Interviewer: The target is a histidine triad (HIT) protein from Xanthomonadaceae: MSETDDTIFGRIIRRELPADIVYEDDELIAFRDIAPQAPVHVLFVPKVRVPTLDDLTPEQAPIIGRLALAAANYAREQGFARDGYRIVMNCNDNGGQTVFQIHLHLLAGAPLGGFGEGR

The starting minibinder is: SAEDELRKFFPSEGAFQRYMRRLDEQRRRAFERFMRYFRQFMALLNGDPELYRIIRISMIKMLNSGGITPEEARRLRQLLRELEEQYRRQQ

Modelled complex:
């Protein structure tokens, strides 16, 4: 049983779907969200298959730090780290997760709204 | 207005209008890029319900954002109808 393991992010990693890729290494890929919610909206996706944050094992936990560091490095390299940014990970429906592969959102480029608005 | 407040930071109306035109051009180019991505995803749809769901959610998010013109919204709504019809036929 592995048919539920393939997501649009997996297809993007394999270049089966197009994306505006801004960073990639052996562990993760980063690309612009196709429906951005801020002037900067980039998704950081690990190459290991983990459907939700609730499925993360202790052995996998270091990848979260790598996603966060990649986002911070991107912000610095692009010149907006000092202005500020937000990183977000959503879990399941009420958290707003729509693709069931863990991923970190980087949002920046303008003042951001409050938390928990449900939009 | 927020536009009037921003205008105050420019040495002339001409400088302000060039800045606003540049922002509008960037926004228009971004919209066309997303339309191309949507069409590319639709060409690969092949009756895939997960790809359909994600494309559709993304189009709806863009329509609800308020960051596109009425003409752009009209074009995106037409593409959304095409997506829905294509998926229906592929079922």
């Amino acid at each position: 049983m592995s048919e539920t393991d393939d997501t649009i992010f997996g297809r993007i990693i394999r270049r089966e779907l197009p994306a505006d890729i801004v960073y990639e290494d052996d562990e993760l890929i980063a690309f612009r969200d196709i429906a951005p919610q801020a002037p900067v909206h980039v998704l950081f996706v690990p190459k290991v298959r983990v459907p939700t944050l609730d499925d993360l094992t202790p052995e996998q936990a270091p990848i979260i730090g790598r996603l966060a560091l990649a986002a911070a490095n991107y912000a610095r390299e692009q010149g907006f780290a000092r202005d500020g940014y937000r990183i977000v990970m959503n879990c399941n429906d009420n958290g707003g997760q729509t693709v069931f592969q863990i991923h970190l959102h980087l949002l920046a480029g303008a003042p951001l709204g409050g938390f928990g608005e449900g939009r | 207005s927020a536009e009037d407040e921003l205008r105050k930071f420019f040495p002339s109306e001409g400088a302000f209008q060039r800045y606003m035109r540049r922002l509008d051009e960037q926004r228009r180019r971004a919209f066309e890029r997303f339309m191309r991505y949507f069409r590319q995803f639709m060409a690969l749809l092949n009756g895939d319900p997960e790809l359909y769901r994600i494309i559709r959610i993304s189009m709806i998010k863009m329509l609800n954002s308020g960051g596109i013109t009425p003409e752009e919204a009209r074009r995106l709504r037409q593409l959304l109808r095409e997506l829905e019809e294509q998926y229906r036929r592929q079922q």

All structures and binding effects here are computed, not measured.

What happens if we mutate the binder's tyrosine 37 to leucine? It rests against target Pro18, Ala19 and Ile34.

Designer: Predicted binding is roughly unchanged, so the start remains the working design. Leucine keeps only Pro18, and binder Ile54 loses target Val99. The contacts don't explain why this costs so little.

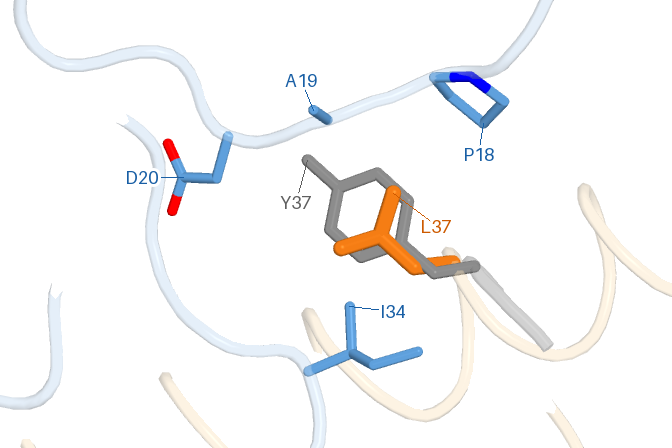
Tyrosine 37 (gray) to leucine (orange), with target Pro18, Ala19, Asp20 and Ile34 (blue). Here and below, any dashes link polar atoms that lie close in one sampled model; the text follows the consensus of the predictions, so the two can differ.

Interviewer: What's your best estimate for glutamate 50 to serine, where the glutamate has no lasting target contact?

Designer: Binding weakens, by this estimate. No reliable bound structure emerges, and the cause is unclear.

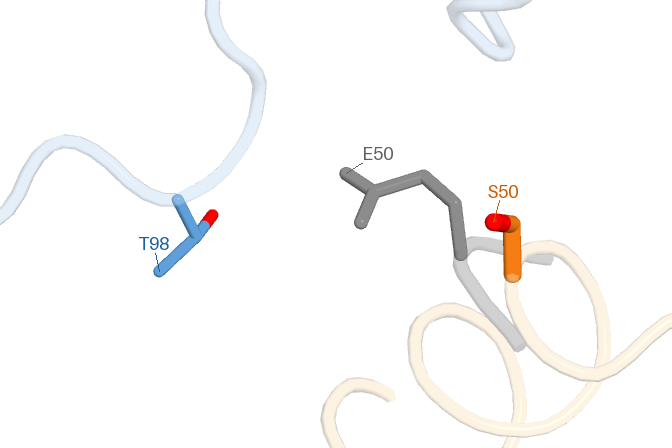
Glutamate 50 to serine, with target Thr98.

Interviewer: Would the binder hold more firmly with arginine 33 to histidine and isoleucine 57 to phenylalanine? The originals graze target Asp20 and Thr98, respectively.

Designer: No, less firmly, as modelled. The binder's placement becomes uncertain, and neither mutation can be singled out.

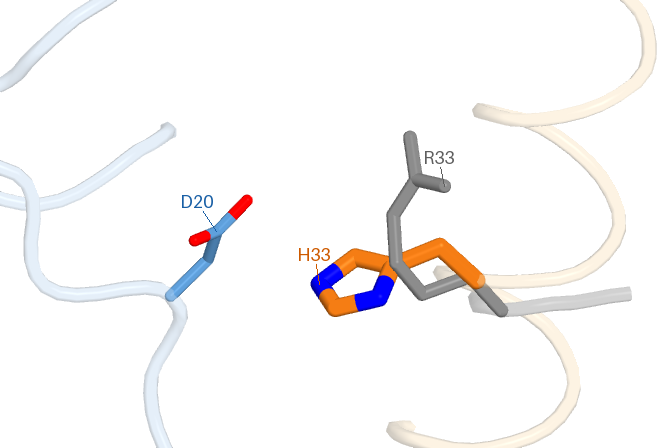
Arginine 33 to histidine, with target Asp20.

Interviewer: Does leucine 44 to arginine with isoleucine 54 to glutamate enhance binding? The leucine meets target Leu17, and the isoleucine meets target Ile8, Thr98 and Val99.

Designer: No, it reduces predicted binding, leaving no dependable pose. Both mutations bring charge to largely nonpolar contacts, where shedding water is probably costly.

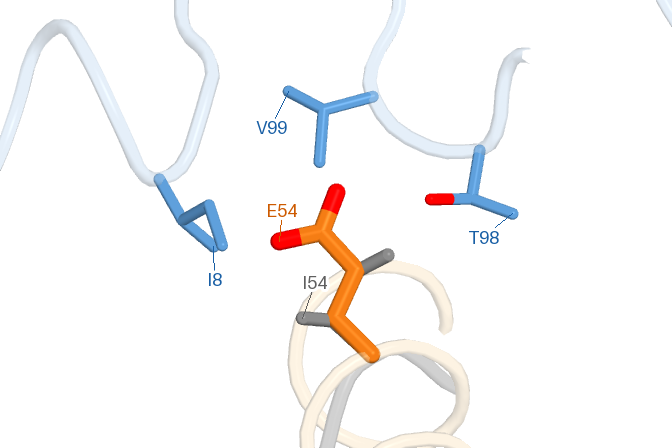
Isoleucine 54 to glutamate, overlaid on the working design's pose, with target Ile8, Thr98 and Val99.

Interviewer: Is binding enhanced by arginine 53 to valine? The arginine hydrogen-bonds to the backbone of target Thr98.

Designer: No, it's predicted to diminish, with no clear docking position. Valine's side chain cannot make that bond, which may explain the loss.

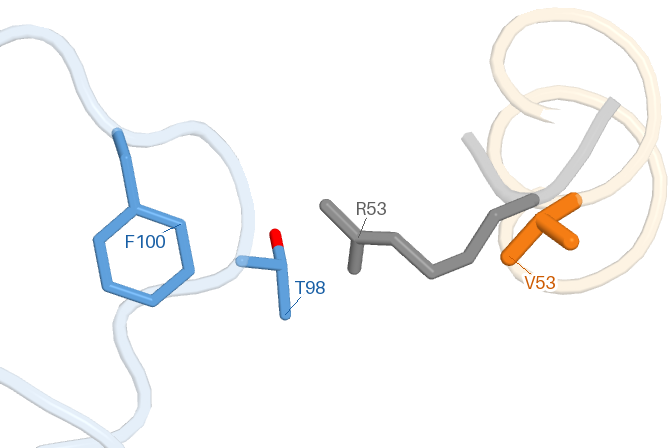
Arginine 53 to valine, with target Thr98 and Phe100.

Interviewer: What happens with phenylalanine 38 to tyrosine and isoleucine 57 to arginine? The ring lies against target Ile34, while the isoleucine skims target Thr98.

Designer: Computed binding gets weaker, and the arrangement is uncertain. A hydroxyl may suit that nonpolar contact poorly, but the arginine could also be responsible.

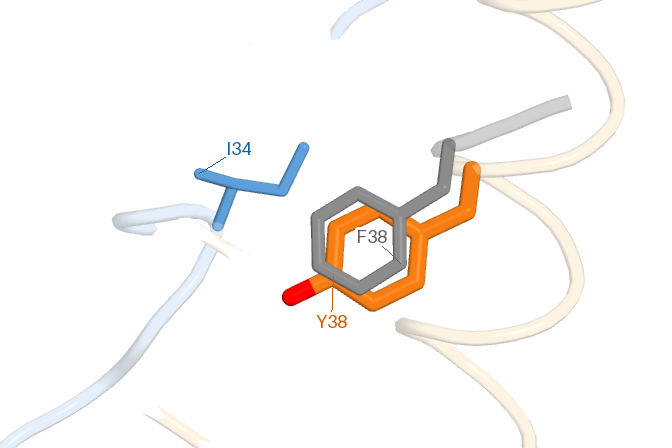
Phenylalanine 38 to tyrosine, with target Ile34.

Interviewer: What's your estimate for isoleucine 57 to leucine alone, at that light contact with target Thr98?

Designer: Binding is preserved, by this estimate. Leucine makes no persistent contact, suggesting that the original touch matters little. Isoleucine stays.

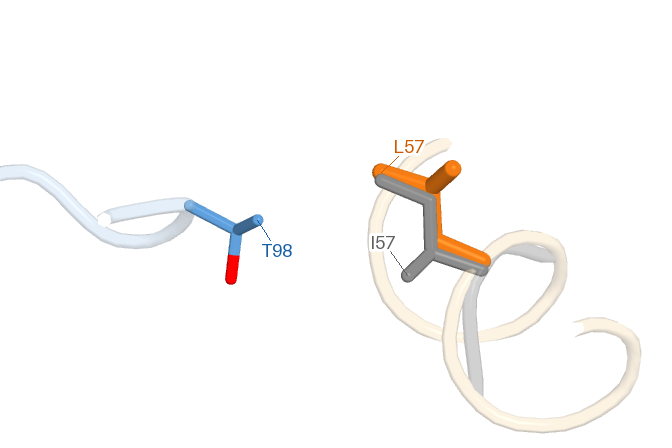
Isoleucine 57 to leucine, with target Thr98.

Interviewer: Binder Leu51 sits against target Leu17. Would leucine 51 to isoleucine give a firmer hold?

Designer: No, a looser one is expected, and the binder cannot be placed reliably. Branching nearer the backbone may fit this helical position less well.

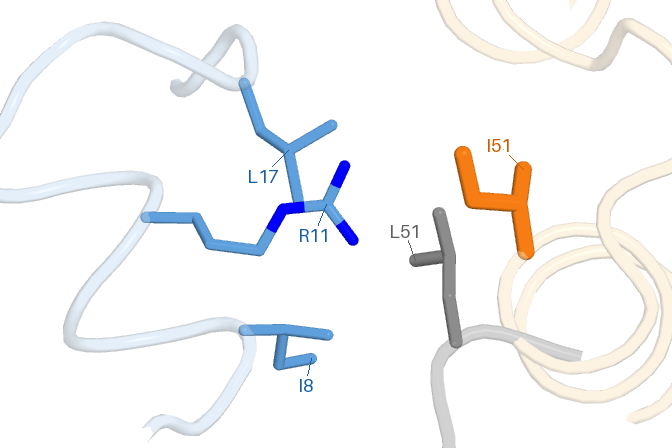
Leucine 51 to isoleucine, with target Ile8, Arg11 and Leu17.

Interviewer: Does phenylalanine 34 to tryptophan with leucine 44 to phenylalanine enhance binding? Binder Phe34 covers target Ile34 and Pro36, and binder Leu44 meets target Leu17.

Designer: No, it reduces modelled binding, and no convincing complex forms. Either larger side chain might crowd the interface.

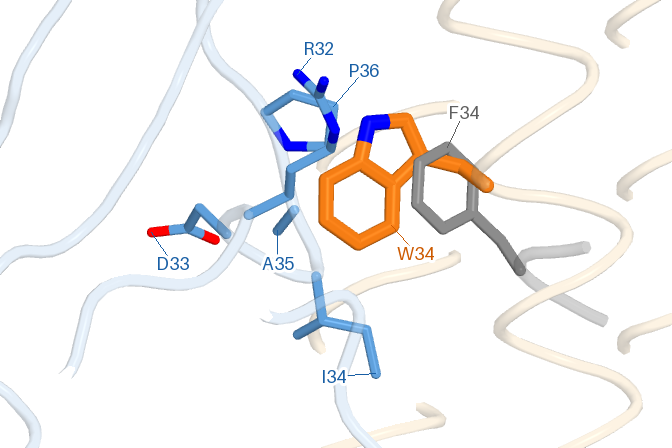
Phenylalanine 34 to tryptophan, with target Arg32 through Pro36.

Interviewer: Is binding enhanced by phenylalanine 41 to tryptophan? The phenylalanine contacts target Leu17, Pro18 and Ile34.

Designer: Yes, greatly enhanced in the prediction, and this becomes the working design. Tryptophan keeps those partners, reaches target Ile8 and Ile12, and hydrogen-bonds to the backbone of Pro18. Its larger ring probably fills the hydrophobic patch better, while its NH supplies a donor that phenylalanine lacks.

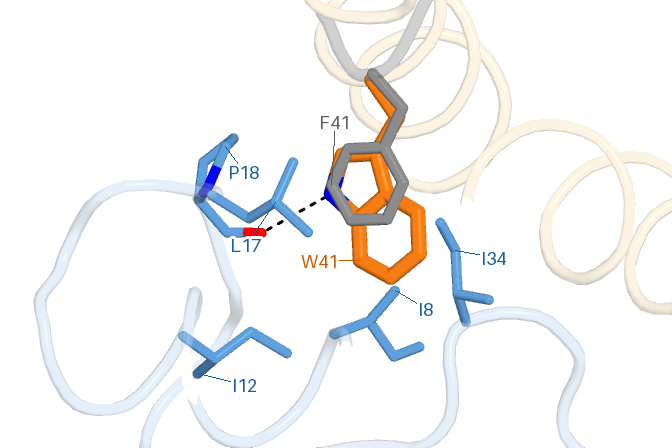
Phenylalanine 41 to tryptophan, with target Ile8, Ile12, Leu17, Pro18 and Ile34.

Interviewer: What happens with lysine 61 to arginine and methionine 62 to leucine? The lysine brushes target Ala35, Gln37 and Thr98, and the methionine rests on that alanine.

Designer: Predicted binding gets much weaker. Arginine grazes target Gly96 and Thr98, while leucine hardly reaches Ala35. Losing methionine's reach may matter, though the two effects aren't separated.

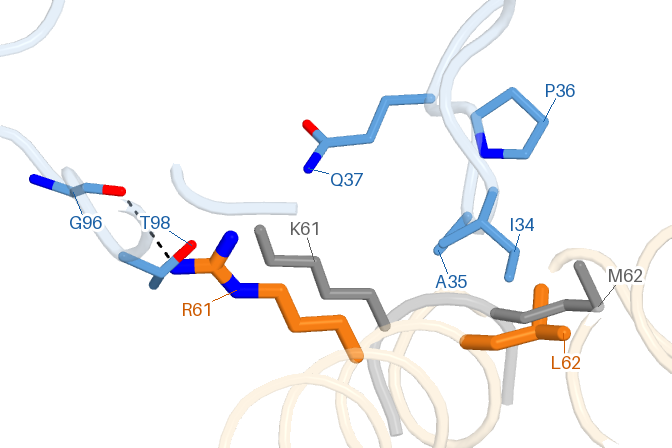
Lysine 61 to arginine and methionine 62 to leucine, with target Ile34 through Gln37, Gly96 and Thr98.

Interviewer: How do you estimate tyrosine 37 to lysine with serine 58 to valine? The tyrosine now contacts target Pro18, Ala19, Asp20 and Ile34, and the serine skims target Ile34 and Ala35.

Designer: Binding weakens, by this estimate. Lysine keeps Ile34 and forms a salt bridge with Asp20, but loses Pro18 and Ala19. Valine's contacts stay faint, and binder Phe34 gains target Ala35. The bridge may not repay the lost packing, or valine may suit the helix poorly.

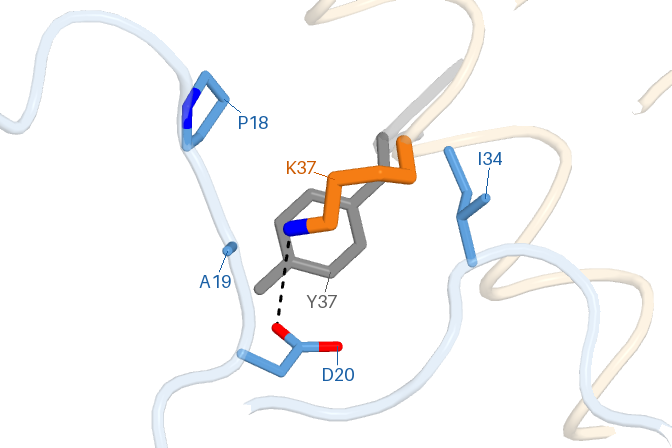
Tyrosine 37 to lysine, with target Pro18, Ala19, Asp20 and Ile34.

Interviewer: Would phenylalanine 34 to lysine with serine 58 to leucine hold more firmly? The ring lies on target Ile34 and Pro36, and the serine just reaches target Ile34 and Ala35.

Designer: No, far less firmly, as computed. Yet lysine keeps the ring's partners, leucine presses against the serine's, and binder Tyr37 gains a hydrogen bond to target Asp20's backbone. The contacts don't explain the drop, though charge on a nonpolar surface could contribute.

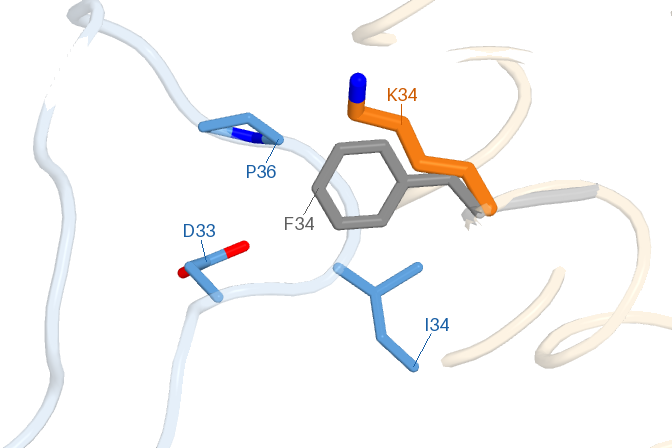
Phenylalanine 34 to lysine, with target Asp33, Ile34 and Pro36.

Interviewer: Does phenylalanine 34 to serine, replacing that same ring on target Ile34 and Pro36, enhance binding?

Designer: Yes, it greatly enhances predicted binding and joins the working design. Serine hydrogen-bonds to target Ile34's backbone. Binder Arg33 now packs against target Arg32, while binder Trp41 loses target Ile12. A small hydroxyl-bearing side chain seems to suit this loop's backbone better than a bulky one.

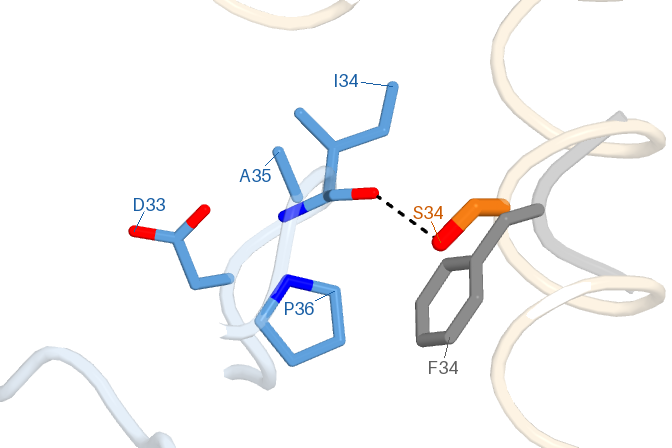
Phenylalanine 34 to serine, with target Asp33 through Pro36.

Interviewer: Is binding enhanced by serine 65 to histidine? The serine lightly touches target Gln37.

Designer: No, it's essentially unaltered in the model, so serine stays. Histidine makes the same slight contact, suggesting a peripheral position.

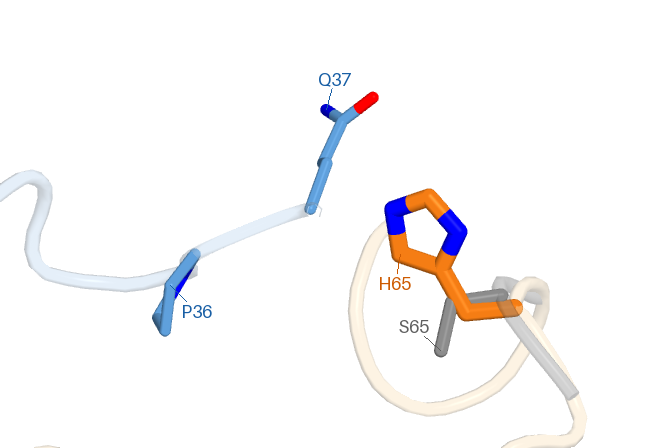
Serine 65 to histidine, with target Pro36 and Gln37.

Interviewer: What happens with leucine 44 to alanine and serine 58 to isoleucine? The leucine still meets target Leu17, and the serine brushes target Ile34 and Ala35.

Designer: Modelled binding gets weaker. Alanine only grazes target Arg11 and Leu17, while isoleucine settles against target Ile34. Binder Leu23 loses target Pro39, and binder Arg33 loses target Arg32. Alanine may leave a gap, or isoleucine may nudge the binder aside.

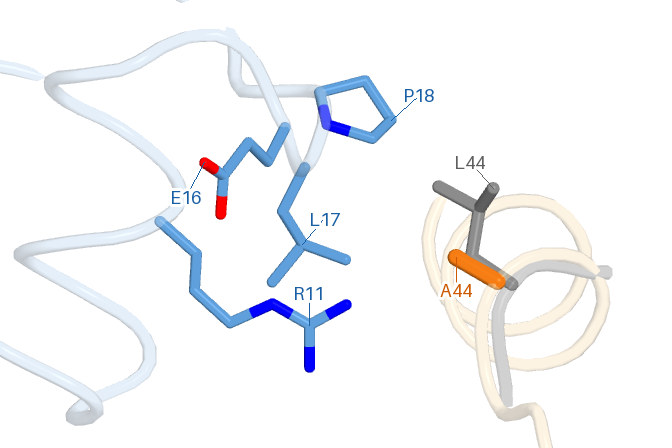
Leucine 44 to alanine, with target Arg11, Glu16, Leu17 and Pro18.

Interviewer: What's your estimate for phenylalanine 9 to arginine with alanine 30 to asparagine? The phenylalanine has no consistent target partner, and the alanine skims target Pro36.

Designer: Binding strengthens, by this estimate, and both are kept. Asparagine rests on Pro36 and hydrogen-bonds to the backbone of target Pro39, a residue binder Gln26 now contacts too. Arginine only brushes target Pro111. The new hydrogen bond may help, but neither mutation is tested alone.

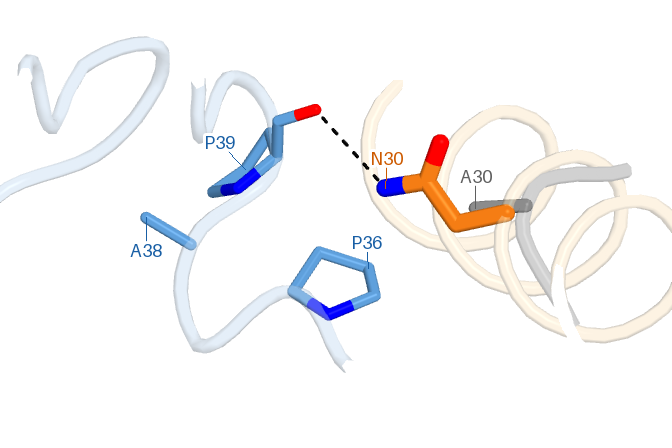
Alanine 30 to asparagine, with target Pro36, Ala38 and Pro39.

Interviewer: Which design is best overall?

Designer: The one carrying Arg9, Asn30, Ser34 and Trp41, predicted to bind far better than the start, with a confidently modelled interface: SAEDELRKRFPSEGAFQRYMRRLDEQRRRNFERSMRYFRQWMALLNGDPELYRIIRISMIKMLNSGGITPEEARRLRQLLRELEEQYRRQQ

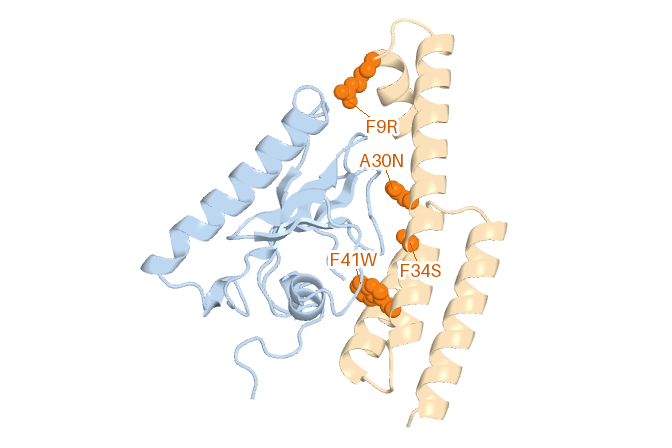
The final complex, with the target pale blue, the binder pale orange and the side chains that differ from the start as orange spheres.

Interviewer: What does this target want from a binder?

Designer: The predictions favor hydrophobic packing combined with hydrogen bonds to the backbone of the target's loops. Binder Trp41 supplies both. Around it, aromatic Tyr37 and Phe38 and aliphatic Leu44, Leu51 and Ile54 cover the target patch formed by Ile8, Leu17, Pro18 and Ile34, although leucine is tolerated at binder position 37 in the starting design.

For backbone bonding, they favor a small serine at binder position 34, arginine at 53, and asparagine at 30, the last seen only alongside Arg9. Binder Asp48 and Arg33 add modelled salt bridges to target Arg11 and Asp20, respectively.

They argue against serine at binder position 50, isoleucine at 51 and valine at 53. More tentatively, because those mutations come in pairs, they favor keeping charge off the nonpolar contacts, retaining binder Leu44 and Met62, and leaving position 58 small.